The starting design was a 113-residue nanobody modelled against 50S ribosomal protein L21 from Thermodesulfobium. Everything here about structure and binding was predicted by computer, and none of it was measured in an assay.

Target sequence: MVYVLKIRGKEFLAAPGDKIKVPFIEGLSVGEKFVVENALVFDEEPEIRTSNVETLVEGSGKERTVIAFKYRPKKGYRNKKGNRQKFTLLRVSKI

Starting nanobody: QVQLQESGGGLVQAGGSLRLSCAASGNTSDDDSMGWYRQAPGKEREFVAAIVLPDFTHYADSVKGRFTISRDNAKNTVYLQMNSLKPEDTAVYYCASLFGGYWGQGTQVTVSS

Folding the sequences together gives this model.
Amino acid sequence: MVYVLKIRGKEFLAAPGDKIKVPFIEGLSVGEKFVVENALVFDEEPEIRTSNVETLVEGSGKERTVIAFKYRPKKGYRNKKGNRQKFTLLRVSKI
Amino acid sequence: QVQLQESGGGLVQAGGSLRLSCAASGNTSDDDSMGWYRQAPGKEREFVAAIVLPDFTHYADSVKGRFTISRDNAKNTVYLQMNSLKPEDTAVYYCASLFGGYWGQGTQVTVSS
Repeated sequence: MVYVLKIRGKEFLAAPGDKIKVPFIEGLSVGEKFVVENALVFDEEPEIRTSNVETLVEGSGKERTVIAFKYRPKKGYRNKKGNRQKFTLLRVSKI
Repeated sequence: QVQLQESGGGLVQAGGSLRLSCAASGNTSDDDSMGWYRQAPGKEREFVAAIVLPDFTHYADSVKGRFTISRDNAKNTVYLQMNSLKPEDTAVYYCASLFGGYWGQGTQVTVSS
């Protein structure tokens, strides 16, 4: 069995028990449940089904962003510092 | 609005092969998860194959080992390679966006014995 979860506009492939790193979800605490609605379910059935999938919030953090430096003498051009992308860690519940 | 256009259908003898294409067009963001469905005369539309990023594929049991779904993201096109075709594969084949609810108009595949 595997799910396809759509979270904050992005798709994630996950099996029950997997941990996924998703775009940061404000207002969640470690240990809180987060339900992903209308996930695609791929199992032994010939049809693709949808289901709500429960996850557990396991943490959050920030990633390093790679900054492409581009120099132009007249403009004194320095690419903006990258903002570290915030993420939320979710563990997909076992059924 | 996104439009899906299937092509590559036709008449083929049993044991033969066809390759279907599904071209996506329009200005909206594409869904990453795409699928193929088929509908034979007098039957309900049934699932055939799906492809999900990064390259997860899923097949109906009746087509496993014979059909291969793939995509070219640069062309916004999904393919269905159909090998070892059987008369029971005769149907109108539709491509669909699994999250977005978009469907193509369908392409006829006819497999003669």

Residues are numbered sequentially along each chain, not by an antibody scheme. The nanobody lay across the target's strands. D31, D32 and S33 of CDR1 gathered around target E11, while A50, V52, F56 and H58 of CDR2 surrounded target F42. In CDR3, L98 and F99 covered target L40, and framework residue F47 rested on target I48. Each mutant was made from, and compared with, the best design so far, called the parent. Substitutions always refer to the nanobody.

## Mutant 1: L53P, L98S

L53 in CDR2 grazed target L13, and L98 lay against target L40 and I48. Versus the parent, L53P with L98S was predicted to bind far worse. No reliable pose emerged. Serine may have left a hydrophobic patch uncovered, or proline may have distorted CDR2.

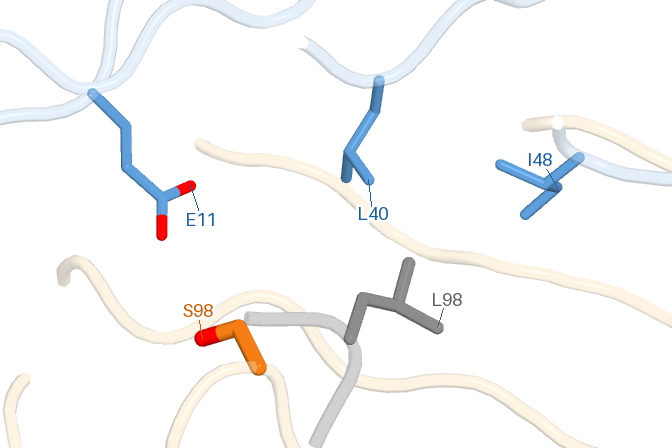
L98S overlaid on the parent's pose near target E11, L40 and I48, with the old side chain gray, the new one orange and target residues blue. The close-ups each come from a single predicted structure, whose polar contacts are dashed; a bond that most other predictions lack is treated as absent in the text.

## Mutant 2: D31Y, S33Y

D31 held its negative charge near that of target E11, to which S33 made backbone and side-chain hydrogen bonds. I read the prediction for D31Y with S33Y as a large loss. The model could not place the nanobody confidently, perhaps because tyrosine was too bulky for the serine's site.

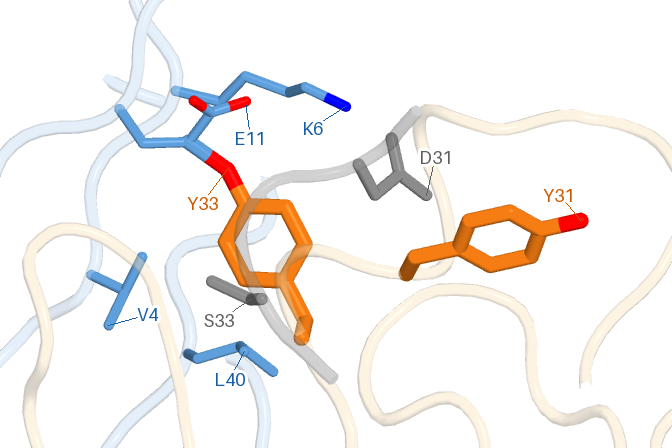
S33Y and D31Y near target V4, K6, E11 and L40.

## Mutant 3: D32N, S33N

D32, like S33, hydrogen-bonded to target E11 through its backbone, despite carrying the same charge as the glutamate. With D32N and S33N, the computed binding was looser and the pose uncertain. Removing a repulsive charge should help, so asparagine may have been a poor geometric substitute for the short serine.

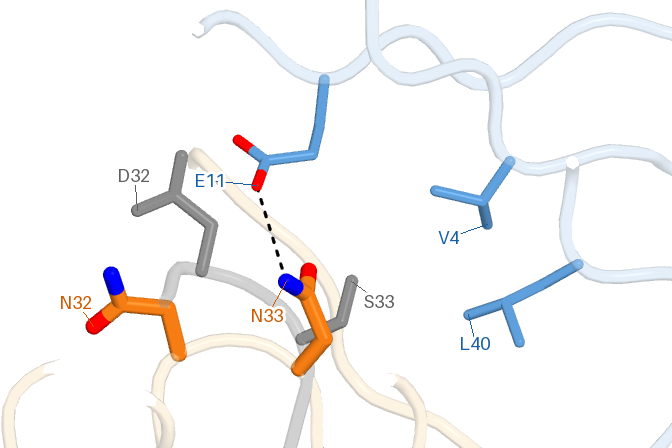
S33N and D32N near target V4, E11 and L40.

## Mutant 4: D31Y, L98F, F99I

D31 sat near target E11, L98 touched target L40 and I48, and F99 spanned target V4, K6, E11 and L40. With D31Y, L98F and F99I in place, the nanobody was expected to bind far worse. It found no convincing pose. Isoleucine plausibly could not cover what the flat ring had, though any of the three could be responsible.

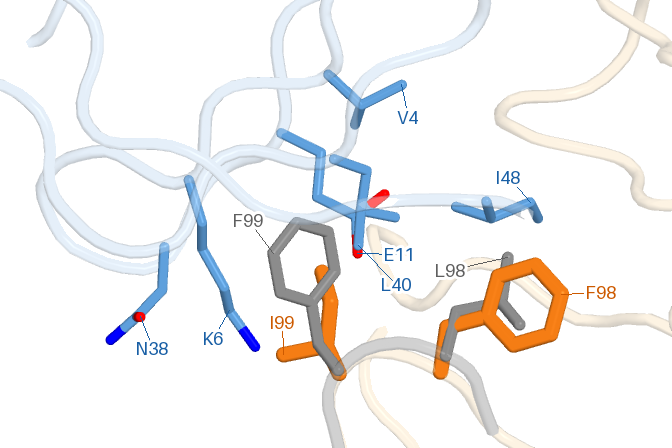
F99I and L98F overlaid on the parent's pose near target V4, K6, E11, L40 and I48.

## Mutant 5: S33V, F56W, F99M

S33 bonded to target E11, F56 lay over target V2, L13 and F42, and F99 anchored CDR3 around target V4 and L40. Against the parent, S33V, F56W and F99M together gave worse predicted binding, without a dependable pose. Valine lacks a hydroxyl and methionine lacks a ring, and either loss could have masked the tryptophan's effect.

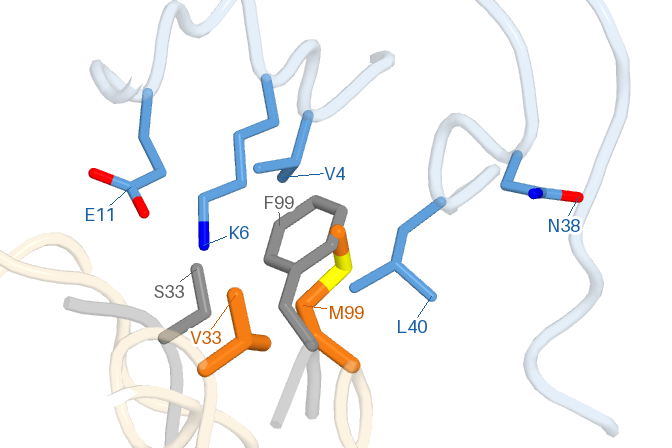
F99M and S33V near target V4, K6, E11 and L40.

## Mutant 6: D31S, S33R

D31 and S33 both faced target E11, one with a like charge and one with hydrogen bonds. As modelled, D31S with S33R was a large loss, and the placement became unreliable. Arginine opposite glutamate looks attractive on paper, but there was probably too little room for its long side chain.

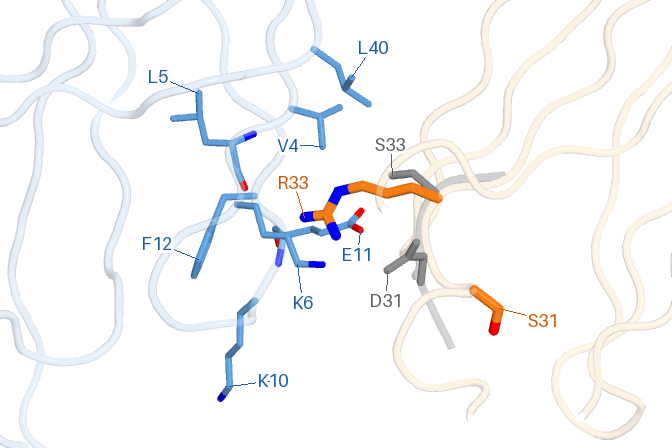
S33R and D31S overlaid on the parent's pose near target V4, K6, E11 and L40.

## Mutant 7: D32L, L98V

The backbone of D32 bonded to target E11, and L98 reached target L40 and I48. For D32L with L98V, the prediction was looser binding, with no settled pose. Leucine offers a carboxylate no side-chain hydrogen bond, and the shorter valine may have fallen short of the hydrophobic patch.

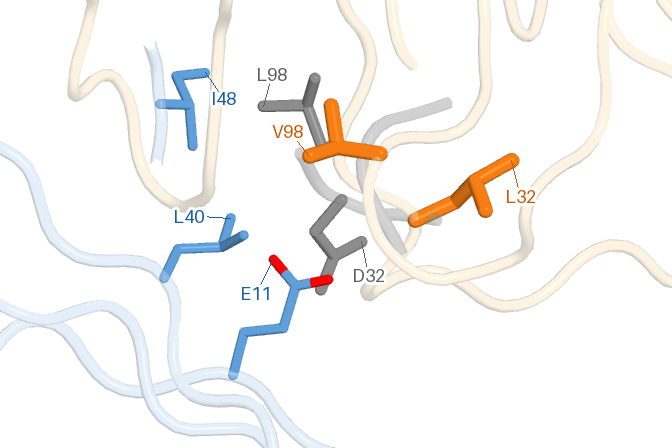
L98V and D32L near target E11, L40 and I48.

## Mutant 8: D32T, L53V

D32 still placed its charge beside target E11, and L53 only brushed target L13. Carrying D32T and L53V, the nanobody was expected to bind better, and it became the new parent.

T32 kept the backbone hydrogen bond to target E11 and added another, while V53 settled against target E11 and F12. L98 lost contact with target I48. Trading repulsion for a hydrogen bond and improving the packing were both plausible contributions.

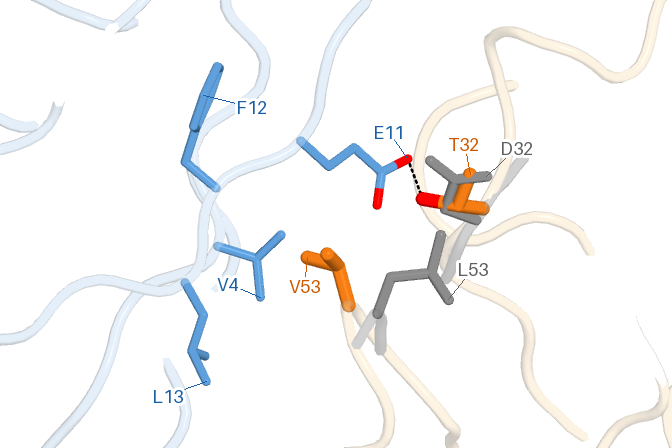
L53V and D32T near target V4, E11, F12 and L13.

## Mutant 9: S33P, H58I, L98F

In this parent, S33 bonded to target E11 and L98 touched target L40. H58 rested on target F42 and P46 and hydrogen-bonded to the backbone of target E45 and P46. Relative to it, S33P, H58I and L98F were computed to bind far worse, with no trustworthy pose. Proline has no backbone NH and isoleucine no polar side chain, so hydrogen bonds were probably lost at both sites.

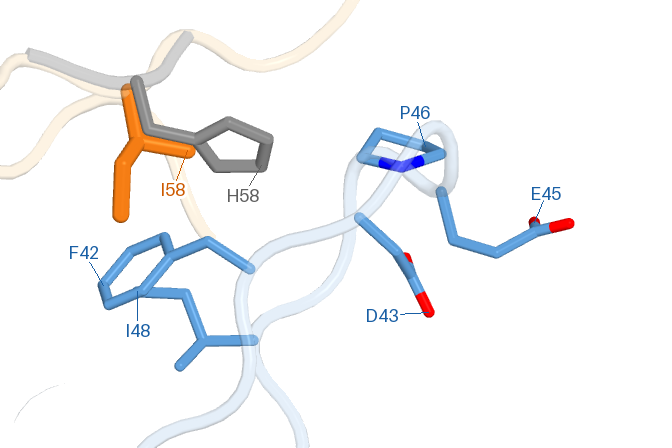
H58I overlaid on the parent's pose near target F42, E45, P46 and I48.

## Mutant 10: S33T, P54R

S33 made its two bonds to target E11, and P54 in CDR2 lay against target L13. I took the prediction for S33T with P54R as a loss. T33 preserved both bonds, whereas R54 made no lasting contact. That pointed toward the missing proline, which had supplied packing and may have shaped the loop.

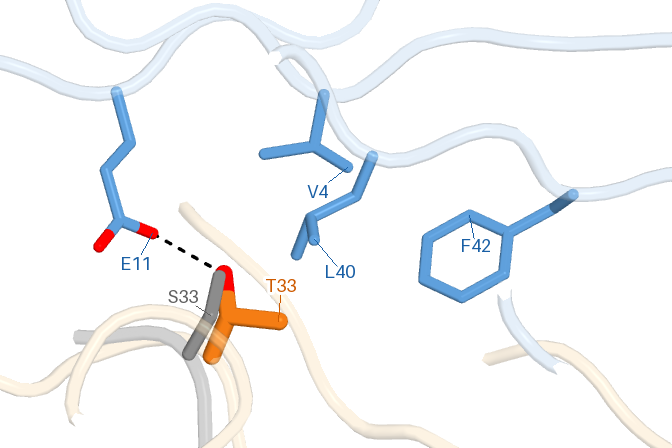
S33T near target V4, E11, L40 and F42.

## Mutant 11: L98V, F99N

L98 and F99 shared target L40, and F99 also covered target V4, K6 and E11. With L98V and F99N, modelled binding was much looser and the pose was indeterminate. A shorter side chain beside a small polar one likely removed much of CDR3's hydrophobic surface.

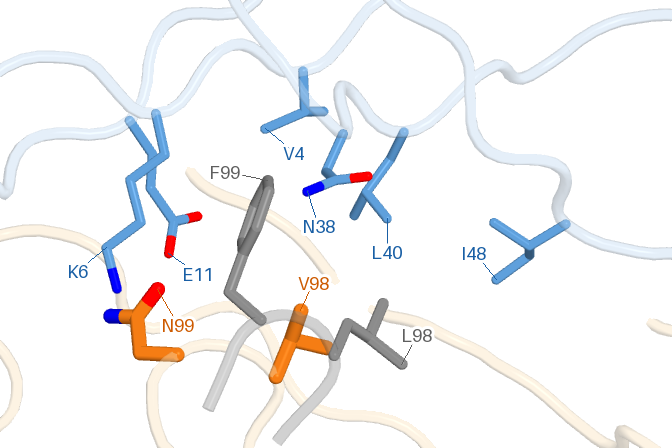
F99N and L98V overlaid on the parent's pose near target V4, K6, E11, L40 and I48.

## Mutant 12: D30S, V53L

D30 in CDR1 skimmed target K6, G9 and E11, while V53 sat against target E11 and F12. With D30S and V53L in place, the nanobody was expected to bind worse.

S30 remained peripheral, and L53 went back to grazing target L13, although L98 regained target I48. The lost packing at 53 seemed the likelier cause, suggesting that valine suited this spot better than leucine.

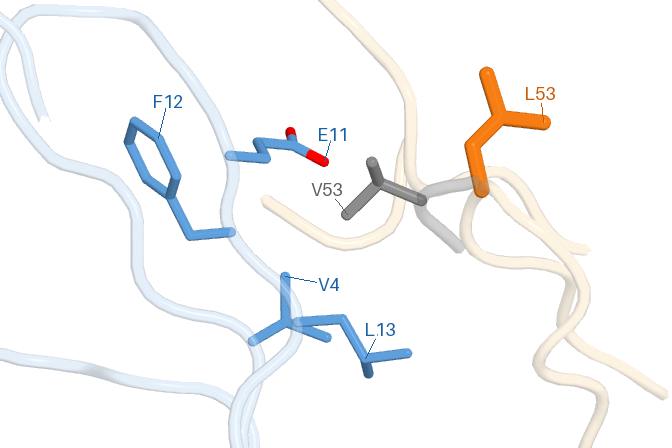
V53L near target V4, E11, F12 and L13.

## Mutant 13: T32S, S33L, H58N

T32 and S33 both bonded to target E11, and H58 met target F42, E45 and P46. Versus the parent, T32S, S33L and H58N were predicted to bind far worse. No credible pose remained. Leucine brought bulk without a hydroxyl to position 33, and asparagine may not have replaced the histidine ring's packing.

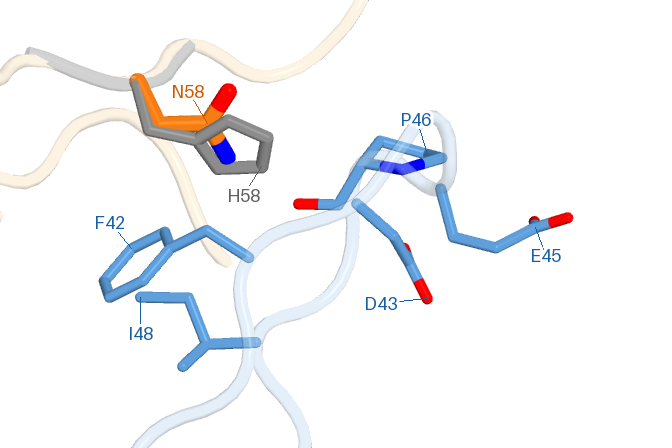
H58N overlaid on the parent's pose near target F42, E45, P46 and I48.

## Mutant 14: D30S, F56W, G100D

D30 lay at the interface's edge, F56 covered target V2, L13 and F42, and G100 in CDR3 had no stable contact. In the model, D30S, F56W and G100D amounted to a gain, and all three passed into the next parent.

D100 formed a salt bridge with target K6, W56 covered the same patch with a larger ring, and S30 stayed marginal. L98 recovered target I48, while H58 lost its bond to the target E45 backbone. The salt bridge was an appealing explanation, but no substitution was tested alone.

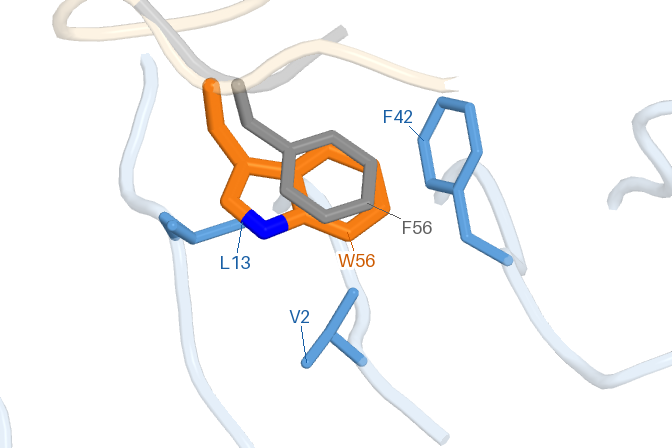
F56W near target V2, L13 and F42.

## Mutant 15: V53M, F99T

V53 touched target E11 and F12, and F99 still spanned target V4, K6, E11 and L40. For V53M with F99T, computed binding was far looser, with no clear placement. Every mutant that replaced F99 had fared badly, suggesting that its ring mattered, though each carried other changes too.

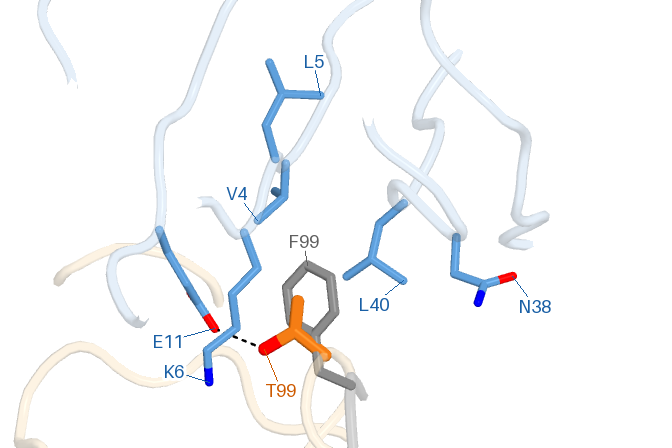
F99T near target V4, K6, E11 and L40.

## Mutant 16: A50D, D100V

A50 sat against target F42, and D100 paired with target K6. Given A50D and D100V, the nanobody was expected to bind far worse, and its pose was unresolved. The pair probably pressed a charge against a hydrophobic ring while also removing the salt bridge.

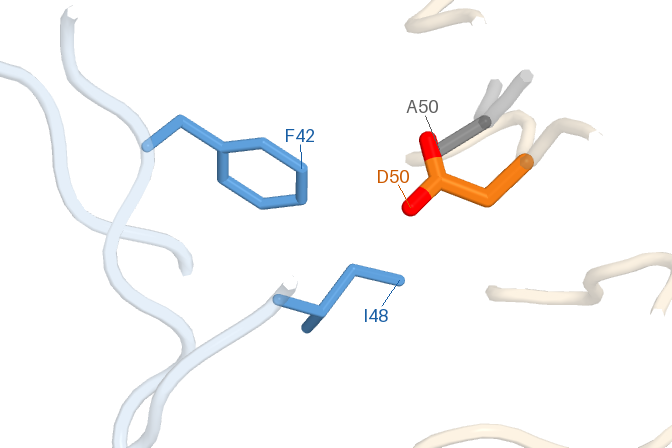
A50D near target F42 and I48.

## Mutant 17: V53A, D100T

V53 lay against target E11 and F12, and D100 supplied the salt bridge to target K6. Compared with the parent, V53A with D100T had far worse predicted binding. A53 only just reached target E11, and T100 held no persistent contact. Alanine was apparently too small and neutral threonine could not replace the ion pair, but the two costs could not be separated.

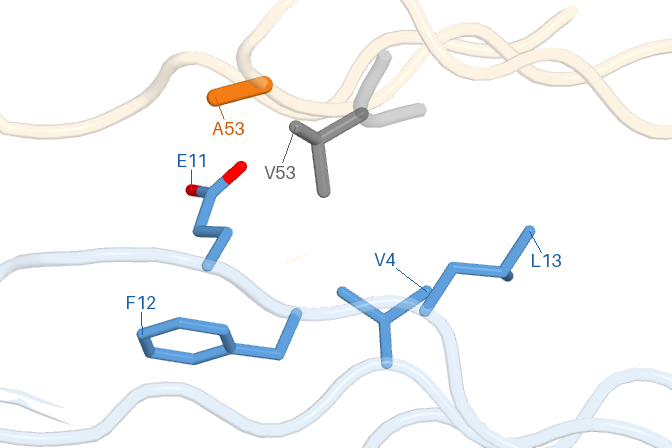
V53A near target V4, E11, F12 and L13.

## Mutant 18: S33T, V52A

S33 bonded to target E11, and V52 rested on target V4 and F42. I read the prediction for S33T with V52A as a gain, and this mutant became the parent.

T33 kept both hydrogen bonds and also touched target L40. A52 only brushed target V4, while V53 lost target F12 and L98 lost target I48, so the contacts explained the gain only partly. S33T had accompanied a loss in mutant 10, and perhaps the smaller alanine now made room for its methyl group.

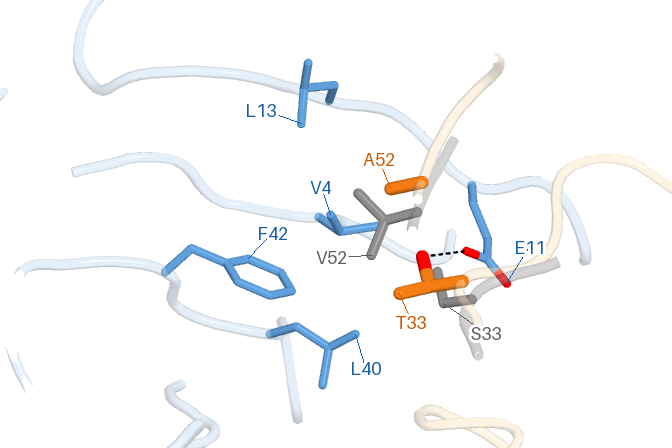
S33T and V52A near target V4, E11, L13, L40 and F42.

## Mutant 19: T28I, S29D, D55S

T28 and S29 in CDR1 and D55 in CDR2 had no sustained contact with the target. With T28I, S29D and D55S, modelled binding was about the same, so the parent was kept. D29 grazed target G9 and the other two stayed clear, which probably left them little influence.

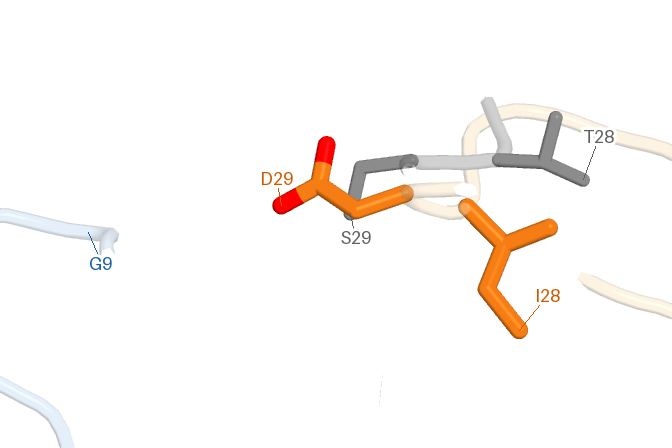
S29D and T28I near target G9.

## The final design

Mutant 18 was the best overall, with a confidently modelled interface and far better predicted binding than the start. It carried D30S, D32T, S33T, V52A, L53V, F56W and G100D.

Final nanobody: QVQLQESGGGLVQAGGSLRLSCAASGNTSSDTTMGWYRQAPGKEREFVAAIAVPDWTHYADSVKGRFTISRDNAKNTVYLQMNSLKPEDTAVYYCASLFDGYWGQGTQVTVSS

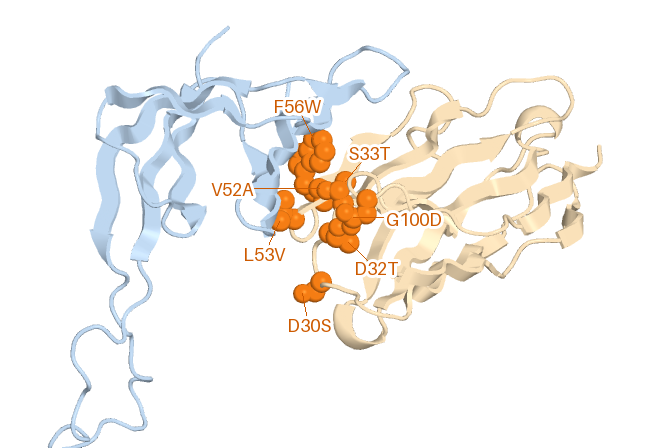
The final complex, with the target pale blue, the nanobody pale orange and side chains that differ from the start as orange spheres.

The predictions favored small hydroxyl-bearing side chains facing target E11, with threonine at nanobody positions 32 and 33, and aspartate at 100 to pair with target K6. Across the hydrophobic surface, they favored F99 over target V4 and L40, with L98 alongside, and a large aromatic such as W56 over target V2, L13 and F42. A50 and H58 completed the contact with target F42, and F47 covered target I48. Within CDR2, the best design combined a small residue at 52, valine at 53 and proline at 54.

They argued against bulky or hydroxyl-free residues at 33, a charge at 50, replacing the rings at 58 or 99, and giving up the acid at 100. Because substitutions always came in groups, these preferences remain inferences about predicted binding.